# Mutations in a minibinder against an ArsR-family transcriptional regulator

The binder covered a largely helical surface of an ArsR-family transcriptional regulator from Actinomycetes, where nonpolar side chains lay between loops and charged residues. All structures and binding effects described here were predicted by computation, and none was measured experimentally.

Target sequence: MAAIERDLRPVPADDVELASVLRALGDPVRLEIVRLIADGQRRMTGQIADQVGLPSSTCSYHLKQLFTAGVTECRTEGTARFPALRHTMLDERFPGLTHAILATDHTATVR

Starting binder sequence: SPIPPEAVAKYRRELAAFIPKWLRSKDPIDPEPGEDPNSPEGIARRRRSQLEAAAVFEEAVPRLDREIAELEAQQ

Folding the sequences together gives this model.
């Protein structure tokens, strides 16, 4: 996780803005990261970077953008910290959004 | 907690209003590592990605309408 996430506090749900979420998810790299981490499995930043084919610093930048937008939260197990998608908050605040983005029947490869 | 009807209506309007703003944005996609941000190829790639994201957002609108209709049917 980036140093800014050492506080570990996600954006409070009521403060999450739709425009910020959509801007974050509109980048194809960040969308790929979200699709990867949506299964809830524990992945350290280096594992995420390897799986999406990014340098670690680039991956950390994108994870910071997701966290700052309120799309992800930092979960802790022991001393390990890892990014996770905020499924419940997103489903409650923005019904249909994660389904449209993360569904396995997502066919929007337009050009 | 259930979403109040006013909040659903607001969310729907915000989602619909975001799409044209996104499409008008100048180069909102980050360059990939090693990409020349000013090359015609880089610009075209990022524009395609911007349009693909818009298609994803546009798909969310009818899903929202379906979810509202399902909630109304449960009442």
């Amino acid at each position: 996780m980036a140093a800014i996430e050492r506080d570990l506090r996600p954006v409070p749900a009521d403060d999450v803005e739709l425009a910020s979420v959509l801007r974050a998810l509109g980048d194809p790299v960040r969308l790929e990261i979200v699709r990867l981490i949506a299964d809830g499995q524990r992945r350290m930043t280096g594992q995420i970077a390897d799986q999406v084919g990014l340098p670690s610093s680039t991956c950390s930048y994108h994870l910071k953008q997701l966290f700052t937008a309120g799309v992800t939260e930092c979960r802790t197990e022991g001393t390990a910290r890892f990014p996770a998608l905020r499924h419940t908050m997103l489903d409650e605040r923005f019904p249909g959004l994660t389904h449209a983005i993360l569904a396995t029947d997502h066919t929007a490869t337009v050009r | 907690s259930p979403i109040p009807p006013e909040a659903v209506a607001k969310y729907r309007r915000e989602l619909a209003a975001f799409i044209p703003k996104w499409l008008r944005s100048k180069d909102p996609i980050d360059p990939e590592p090693g990409e020349d941000p000013n090359s015609p190829e880089g610009i075209a790639r990022r524009r395609r990605s911007q349009l693909e994201a818009a298609a994803v957002f546009e798909e969310a609108v009818p899903r929202l309408d379906r979810e509202i209709a399902e909630l109304e049917a449960q009442q």

The binder's first helix ran past target Pro95, Leu18, Leu22 and Arg23. Its connecting loop reached target Asp27, Arg30 and Tyr61, and its second helix crossed target Pro28, Gly26, Leu22 and Ala100. Each round was compared with the parent sequence, meaning the best design up to that point.

Round 1. Introduced together, isoleucine in place of Glu52 and methionine in place of Phe57 were predicted to loosen binding greatly. On the second helix, residue 52 moved from target Val110 to Gly26 and Pro28, while methionine kept the ring's contact with target Leu22. The binder shifted, and its Tyr11 lost hydrogen bonds to the backbone of target Phe94 and Pro95. The effects of the two mutations could not be separated, and neither was kept.

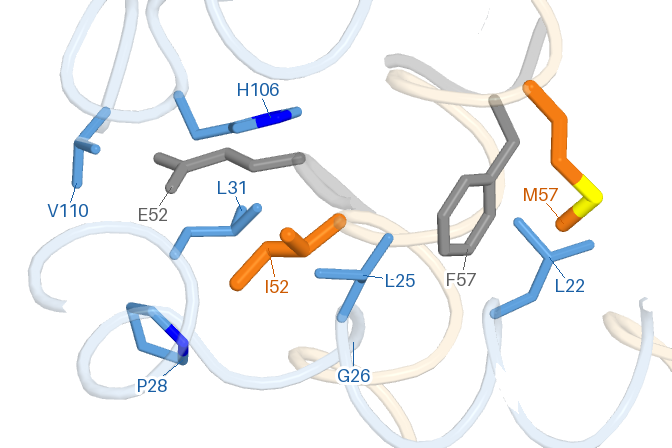
Isoleucine in place of Glu52 and methionine in place of Phe57, with old side chains gray, new ones orange and target residues, including Leu22, Pro28 and Val110, blue. Here and below, any dashes link polar atoms that lie close in one sampled model; the description keeps to bonds found in a majority of the models.

Round 2. The computed outcome for aspartate in place of Glu52, relative to the parent sequence, was essentially a tie. Glutamate had rested against target Val110, whereas the shorter aspartate found no lasting partner, suggesting that this contact contributed little. Glu52 stayed.

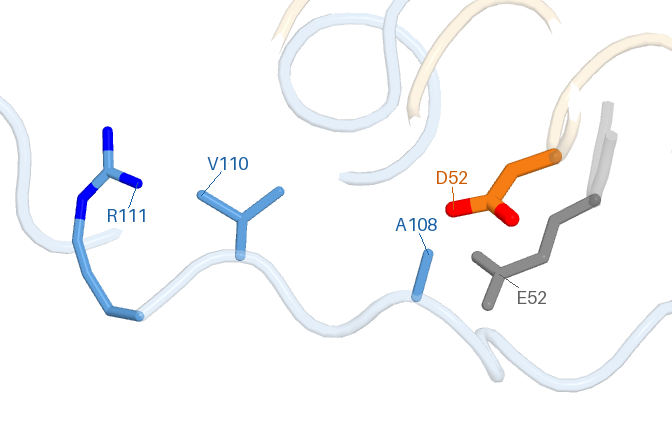
Aspartate in place of Glu52, with target Ala108, Val110 and Arg111.

Round 3. Alanine in place of Ser49 pushed predicted binding upward. Both side chains lay against target Pro28, and binder Pro33 now also met target Thr58. Alanine favors helices and offers a nonpolar methyl group to the proline ring, either of which may have helped at this second-helix position. The mutation was carried forward.

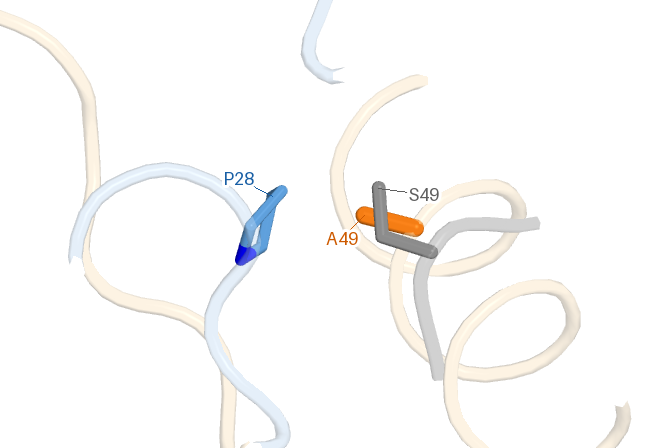
Alanine in place of Ser49, beside target Pro28.

Round 4. The modelled effect of lysine in place of Phe57 was a large reduction in binding. Phenylalanine had sat against target Leu22, but the variant could not be placed reliably on the target. A likely reason was the cost of putting a charge into a nonpolar patch while removing the ring that covered it. Phe57 was retained.

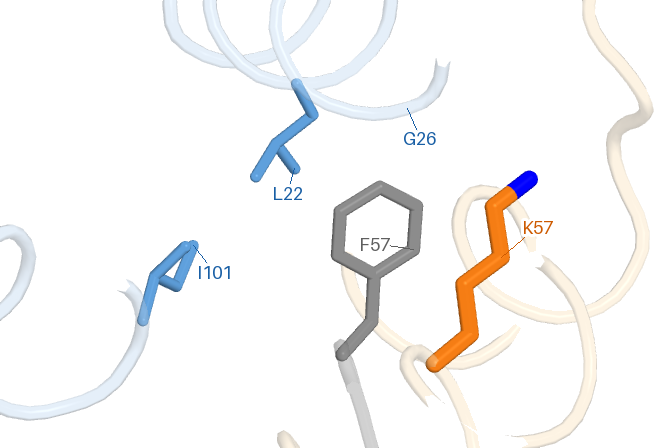
Lysine in place of Phe57, overlaid on the earlier design's pose, with target Leu22, Gly26 and Ile101.

Round 5. Proline in place of Ile3, together with glutamine in place of Trp22, came out ahead in predicted binding. Residue 3, in the opening loop, stayed against target Pro95. On the first helix, tryptophan had leaned on target Arg23 and Gly26, whereas glutamine hydrogen-bonded to the Gly26 backbone, which has no side chain to shield it. Binder Val56 gained contact with target Leu31, among other additions, while the connecting loop gave up some contacts. Both mutations were carried forward, though neither could be credited alone.

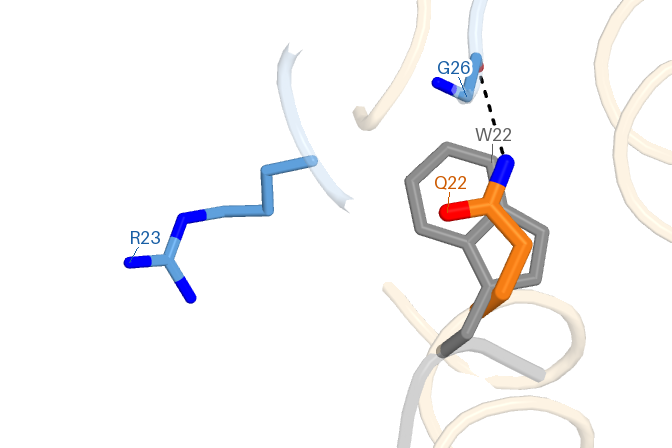
Glutamine in place of Trp22, with target Arg23 and Gly26.

Round 6. Glutamine in place of Glu59 made no appreciable difference to computed binding. Neither side chain engaged the target consistently from this second-helix position, which probably explained why removing the charge mattered little. The parent sequence was unchanged.

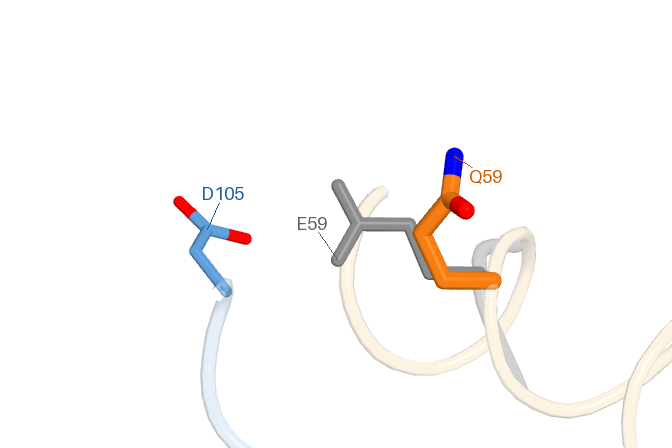
Glutamine in place of Glu59, with target Asp105.

Round 7. Built into the parent sequence, valine in place of Ala60 was predicted to weaken binding sharply. Alanine, on the second helix, had fitted against target Ala100 and Ile101; valine met Leu97 and Ala100 instead. Binder Pro3 lost target Pro95, and binder Tyr11 lost target Leu97. The branched side chain was probably too bulky for this close approach and was not kept.

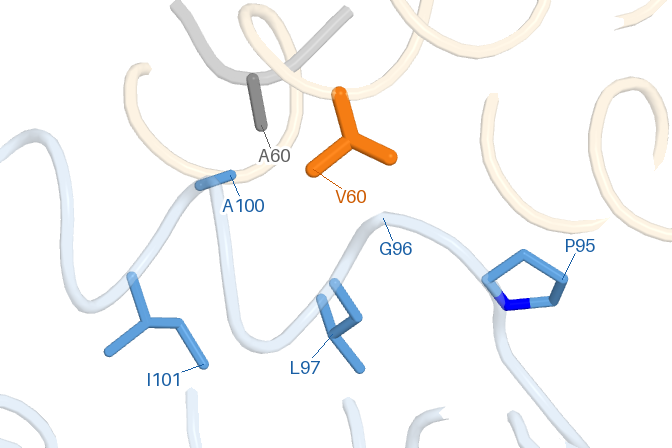
Valine in place of Ala60, with target Leu97, Ala100 and Ile101.

Round 8. The predicted outcome for valine in place of Phe18, combined with tyrosine in place of Pro33, was a heavy loss. Phe18 had spanned target Ala19, Leu22 and Arg23 from the first helix, and Pro33 had touched target Thr58 from the loop. No dependable arrangement of the complex emerged. Losing the broad aromatic surface was a plausible cause, but the loop mutation could also have contributed. Both were dropped.

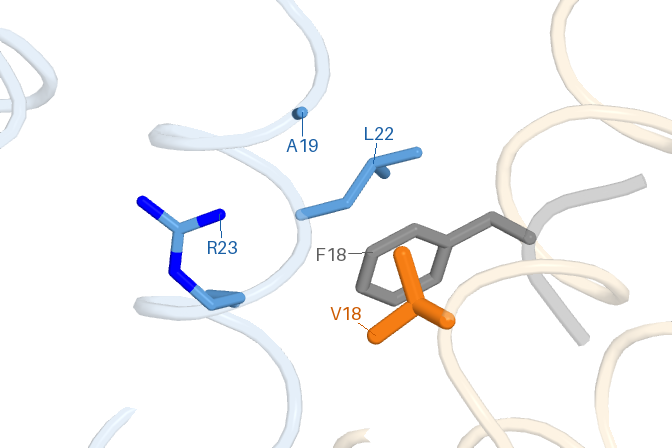
Valine in place of Phe18, with target Ala19, Leu22 and Arg23.

Round 9. Valine in place of Ile29 moved modelled binding neither up nor down. The smaller loop residue still touched target Asp27, and binder Asp30 gained a backbone hydrogen bond to that residue. Isoleucine's extra carbon appeared dispensable, but the parent sequence stayed as it was.

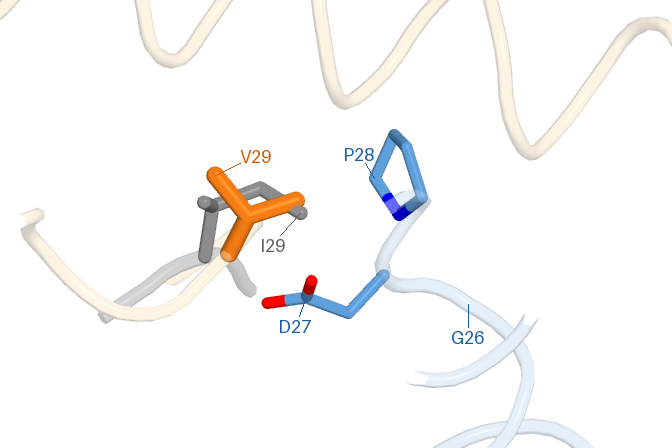
Valine in place of Ile29, with target Gly26, Asp27 and Pro28.

Round 10. The joint effect of serine in place of Ala49 and leucine in place of Phe57 was a steep fall in predicted binding. Serine kept the contact with target Pro28. Phenylalanine had covered target Leu22, Leu25, Gly26 and Ile101, whereas leucine only grazed Leu25 and Gly26, and binder Ala60 also lost Ile101. Serine had already been the poorer residue in round 3, and incomplete filling by leucine probably added to that cost. Neither mutation was kept.

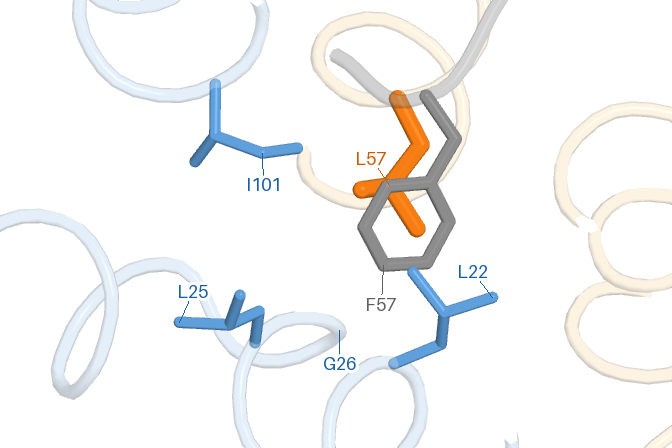
Leucine in place of Phe57, with target Leu22, Leu25, Gly26 and Ile101.

Round 11. Tyrosine in place of Ala53 fell far behind in computed binding. Alanine had faced target Gly26 from the second helix. Tyrosine reached target Leu22 and Leu25 as well and hydrogen-bonded to the Leu22 backbone, but the binder moved, losing contacts with target Pro95, Leu97 and Leu18. The large ring seemed to gain its local contacts at the expense of the overall fit. Ala53 stayed.

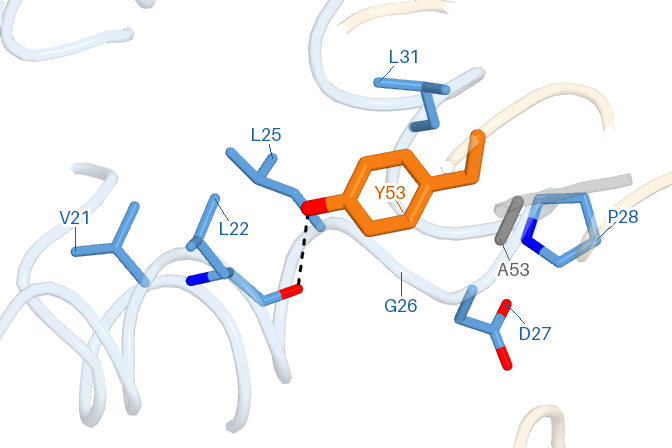
Tyrosine in place of Ala53, with target Leu22, Leu25 and Gly26.

Round 12. Phenylalanine in place of Val8 made predicted binding much weaker. Valine, on the first helix, had only brushed target Pro95, and the ring engaged it more fully. Binder Tyr11 lost its packing against target Leu97 and gained a hydrogen bond to the backbone of target Phe94. These modest changes did not explain so large a loss. The mutation was dropped.

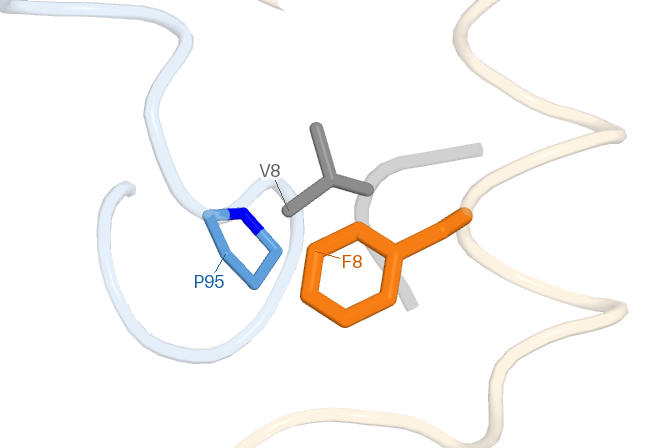
Phenylalanine in place of Val8, beside target Pro95.

Round 13. Introduced into the parent sequence, threonine in place of Tyr11 was predicted to tighten binding. Tyrosine had contacted target Leu18, Phe94, Pro95 and Leu97, with hydrogen bonds to the backbone of the last two. Threonine retained only the Pro95 hydrogen bond and the packing against Leu97. Contacts alone did not explain the gain, although a smaller residue may have let the first helix sit more comfortably against this target loop. The mutation was carried forward.

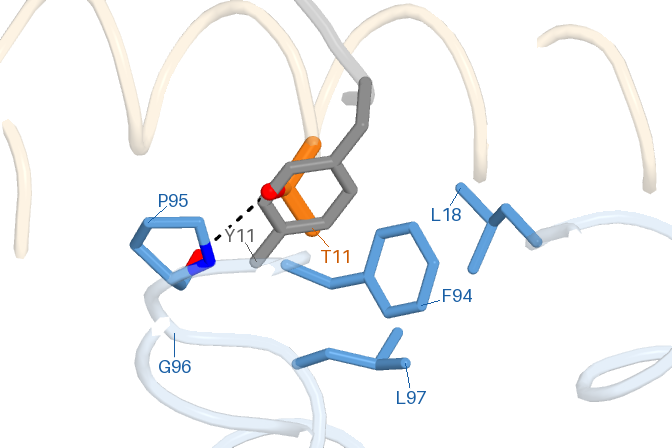
Threonine in place of Tyr11, with target Leu18, Phe94, Pro95 and Leu97.

Round 14. The modelled outcome for arginine in place of both Pro3 and Ile29 was a loss of binding. Both loop positions kept their earlier partners, target Pro95 and Asp27. Arg3 added a salt bridge to target Asp91, while Arg29 formed one with Asp27 and hydrogen-bonded to the backbone of target Arg111. Binder Asp30, however, no longer lay against target Tyr61. The new charge pairs may not have repaid the cost of ordering and desolvating long side chains. Neither mutation was retained.

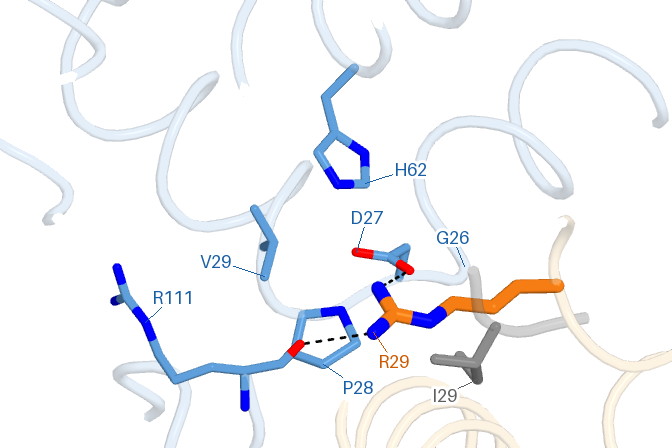
Arginine in place of Ile29, with target Asp27, Pro28 and Arg111.

Round 15. Aspartate in place of Glu52, with tyrosine in place of Glu59, left expected binding about where it was. Shortening residue 52 nearly removed its contact with target Pro28. Tyrosine removed a negative charge near target Asp105 and reached Thr109. The result agreed with the tolerance of both positions in rounds 2 and 6, though opposing effects could have cancelled. The parent sequence was kept.

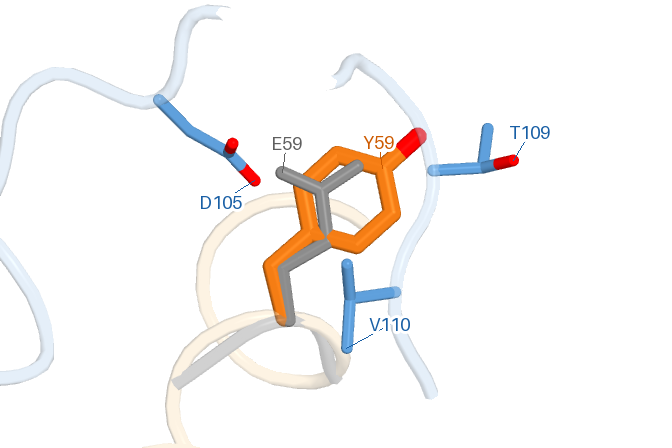
Tyrosine in place of Glu59, with target Asp105, Thr109 and Val110.

Round 16. The computed effect of tyrosine in place of Thr11 and aspartate in place of Glu14 was a large drop in binding. Tyrosine kept the hydrogen bond to target Pro95 and the contact with Leu97, adding packing against Phe94 and Pro95. Aspartate still touched target Leu18, but binder Ala7 lost target Pro95 and binder Phe18 lost target Ala19. Reversing round 13 probably contributed, as might aspartate's low helix propensity. Both mutations were discarded.

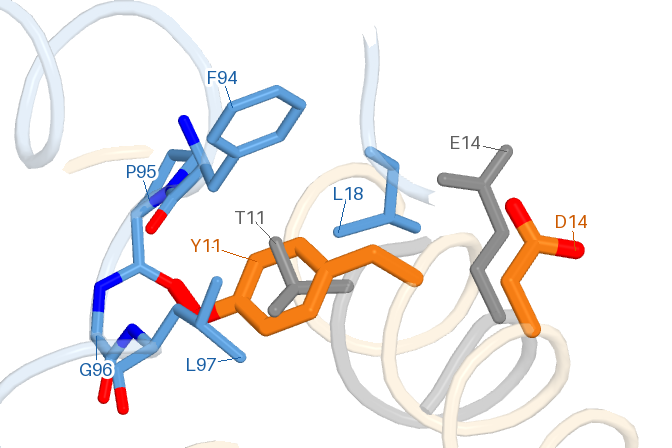
Tyrosine in place of Thr11 and aspartate in place of Glu14, with target Leu18, Phe94, Pro95 and Leu97.

Round 17. Glutamine in place of Glu67 rated as neutral for predicted binding. Glutamate, late in the second helix, had made only glancing contact with target Gly96 and His99. Glutamine settled against Gly96 and hydrogen-bonded to its backbone and to His99. These bonds may simply have replaced similar ones with water. The mutation was not adopted.

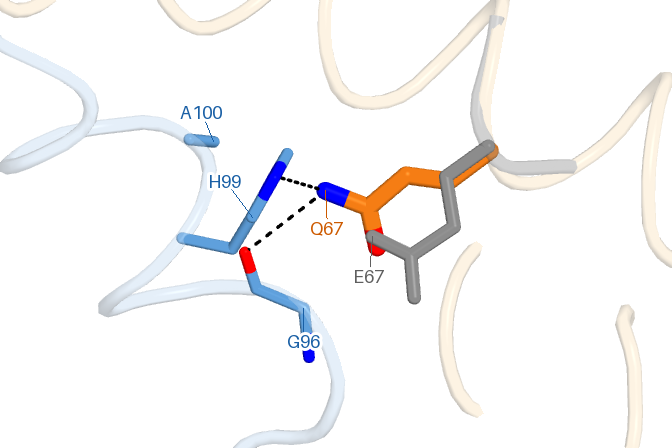
Glutamine in place of Glu67, with target Gly96, His99 and Ala100.

The best design was the one from round 13, which was predicted to bind far better than the start, with a confidently modelled interface. It carried proline in place of Ile3, threonine in place of Tyr11, glutamine in place of Trp22 and alanine in place of Ser49.

Final binder sequence: SPPPPEAVAKTRRELAAFIPKQLRSKDPIDPEPGEDPNSPEGIARRRRAQLEAAAVFEEAVPRLDREIAELEAQQ

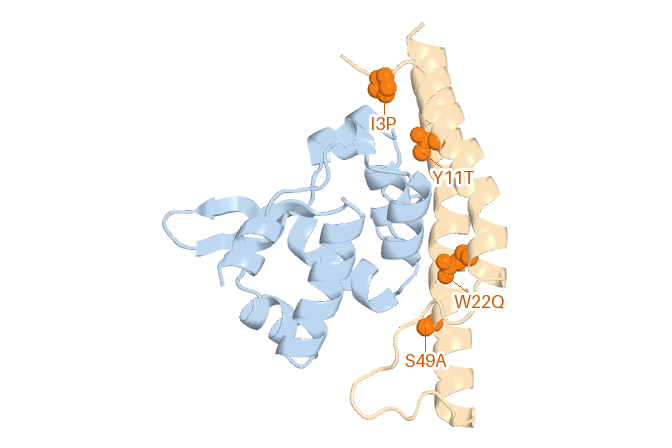
The final complex, with the target pale blue, the binder pale orange and the side chains that differ from the start shown as orange spheres.

Overall, the predictions favored aromatic rings over the patch around target Leu22, supplied by binder Phe57 and Phe18. Every variant lacking either ring fared far worse, although only lysine at 57 was tested alone. They also favored alanine at binder positions 49, 53 and 60, where the second helix approached target Pro28, Gly26 and Ala100. Compact or slender polar residues, binder Thr11 and Gln22, bonded to the target backbone at Pro95 and Gly26, with the evidence for Gln22 shared with Pro3. Binder Asp30 and Arg63 formed salt bridges to target Arg30 and Asp105, but were never varied.

Binder positions 29, 52, 59 and 67 accepted conservative mutations without predicted benefit. The predictions disfavored added bulk at positions 8, 11, 53 and 60, lysine at 57, and the paired arginines at 3 and 29. On this surface, they favored side chains that preserved the fit of both helices over those that merely added local contacts.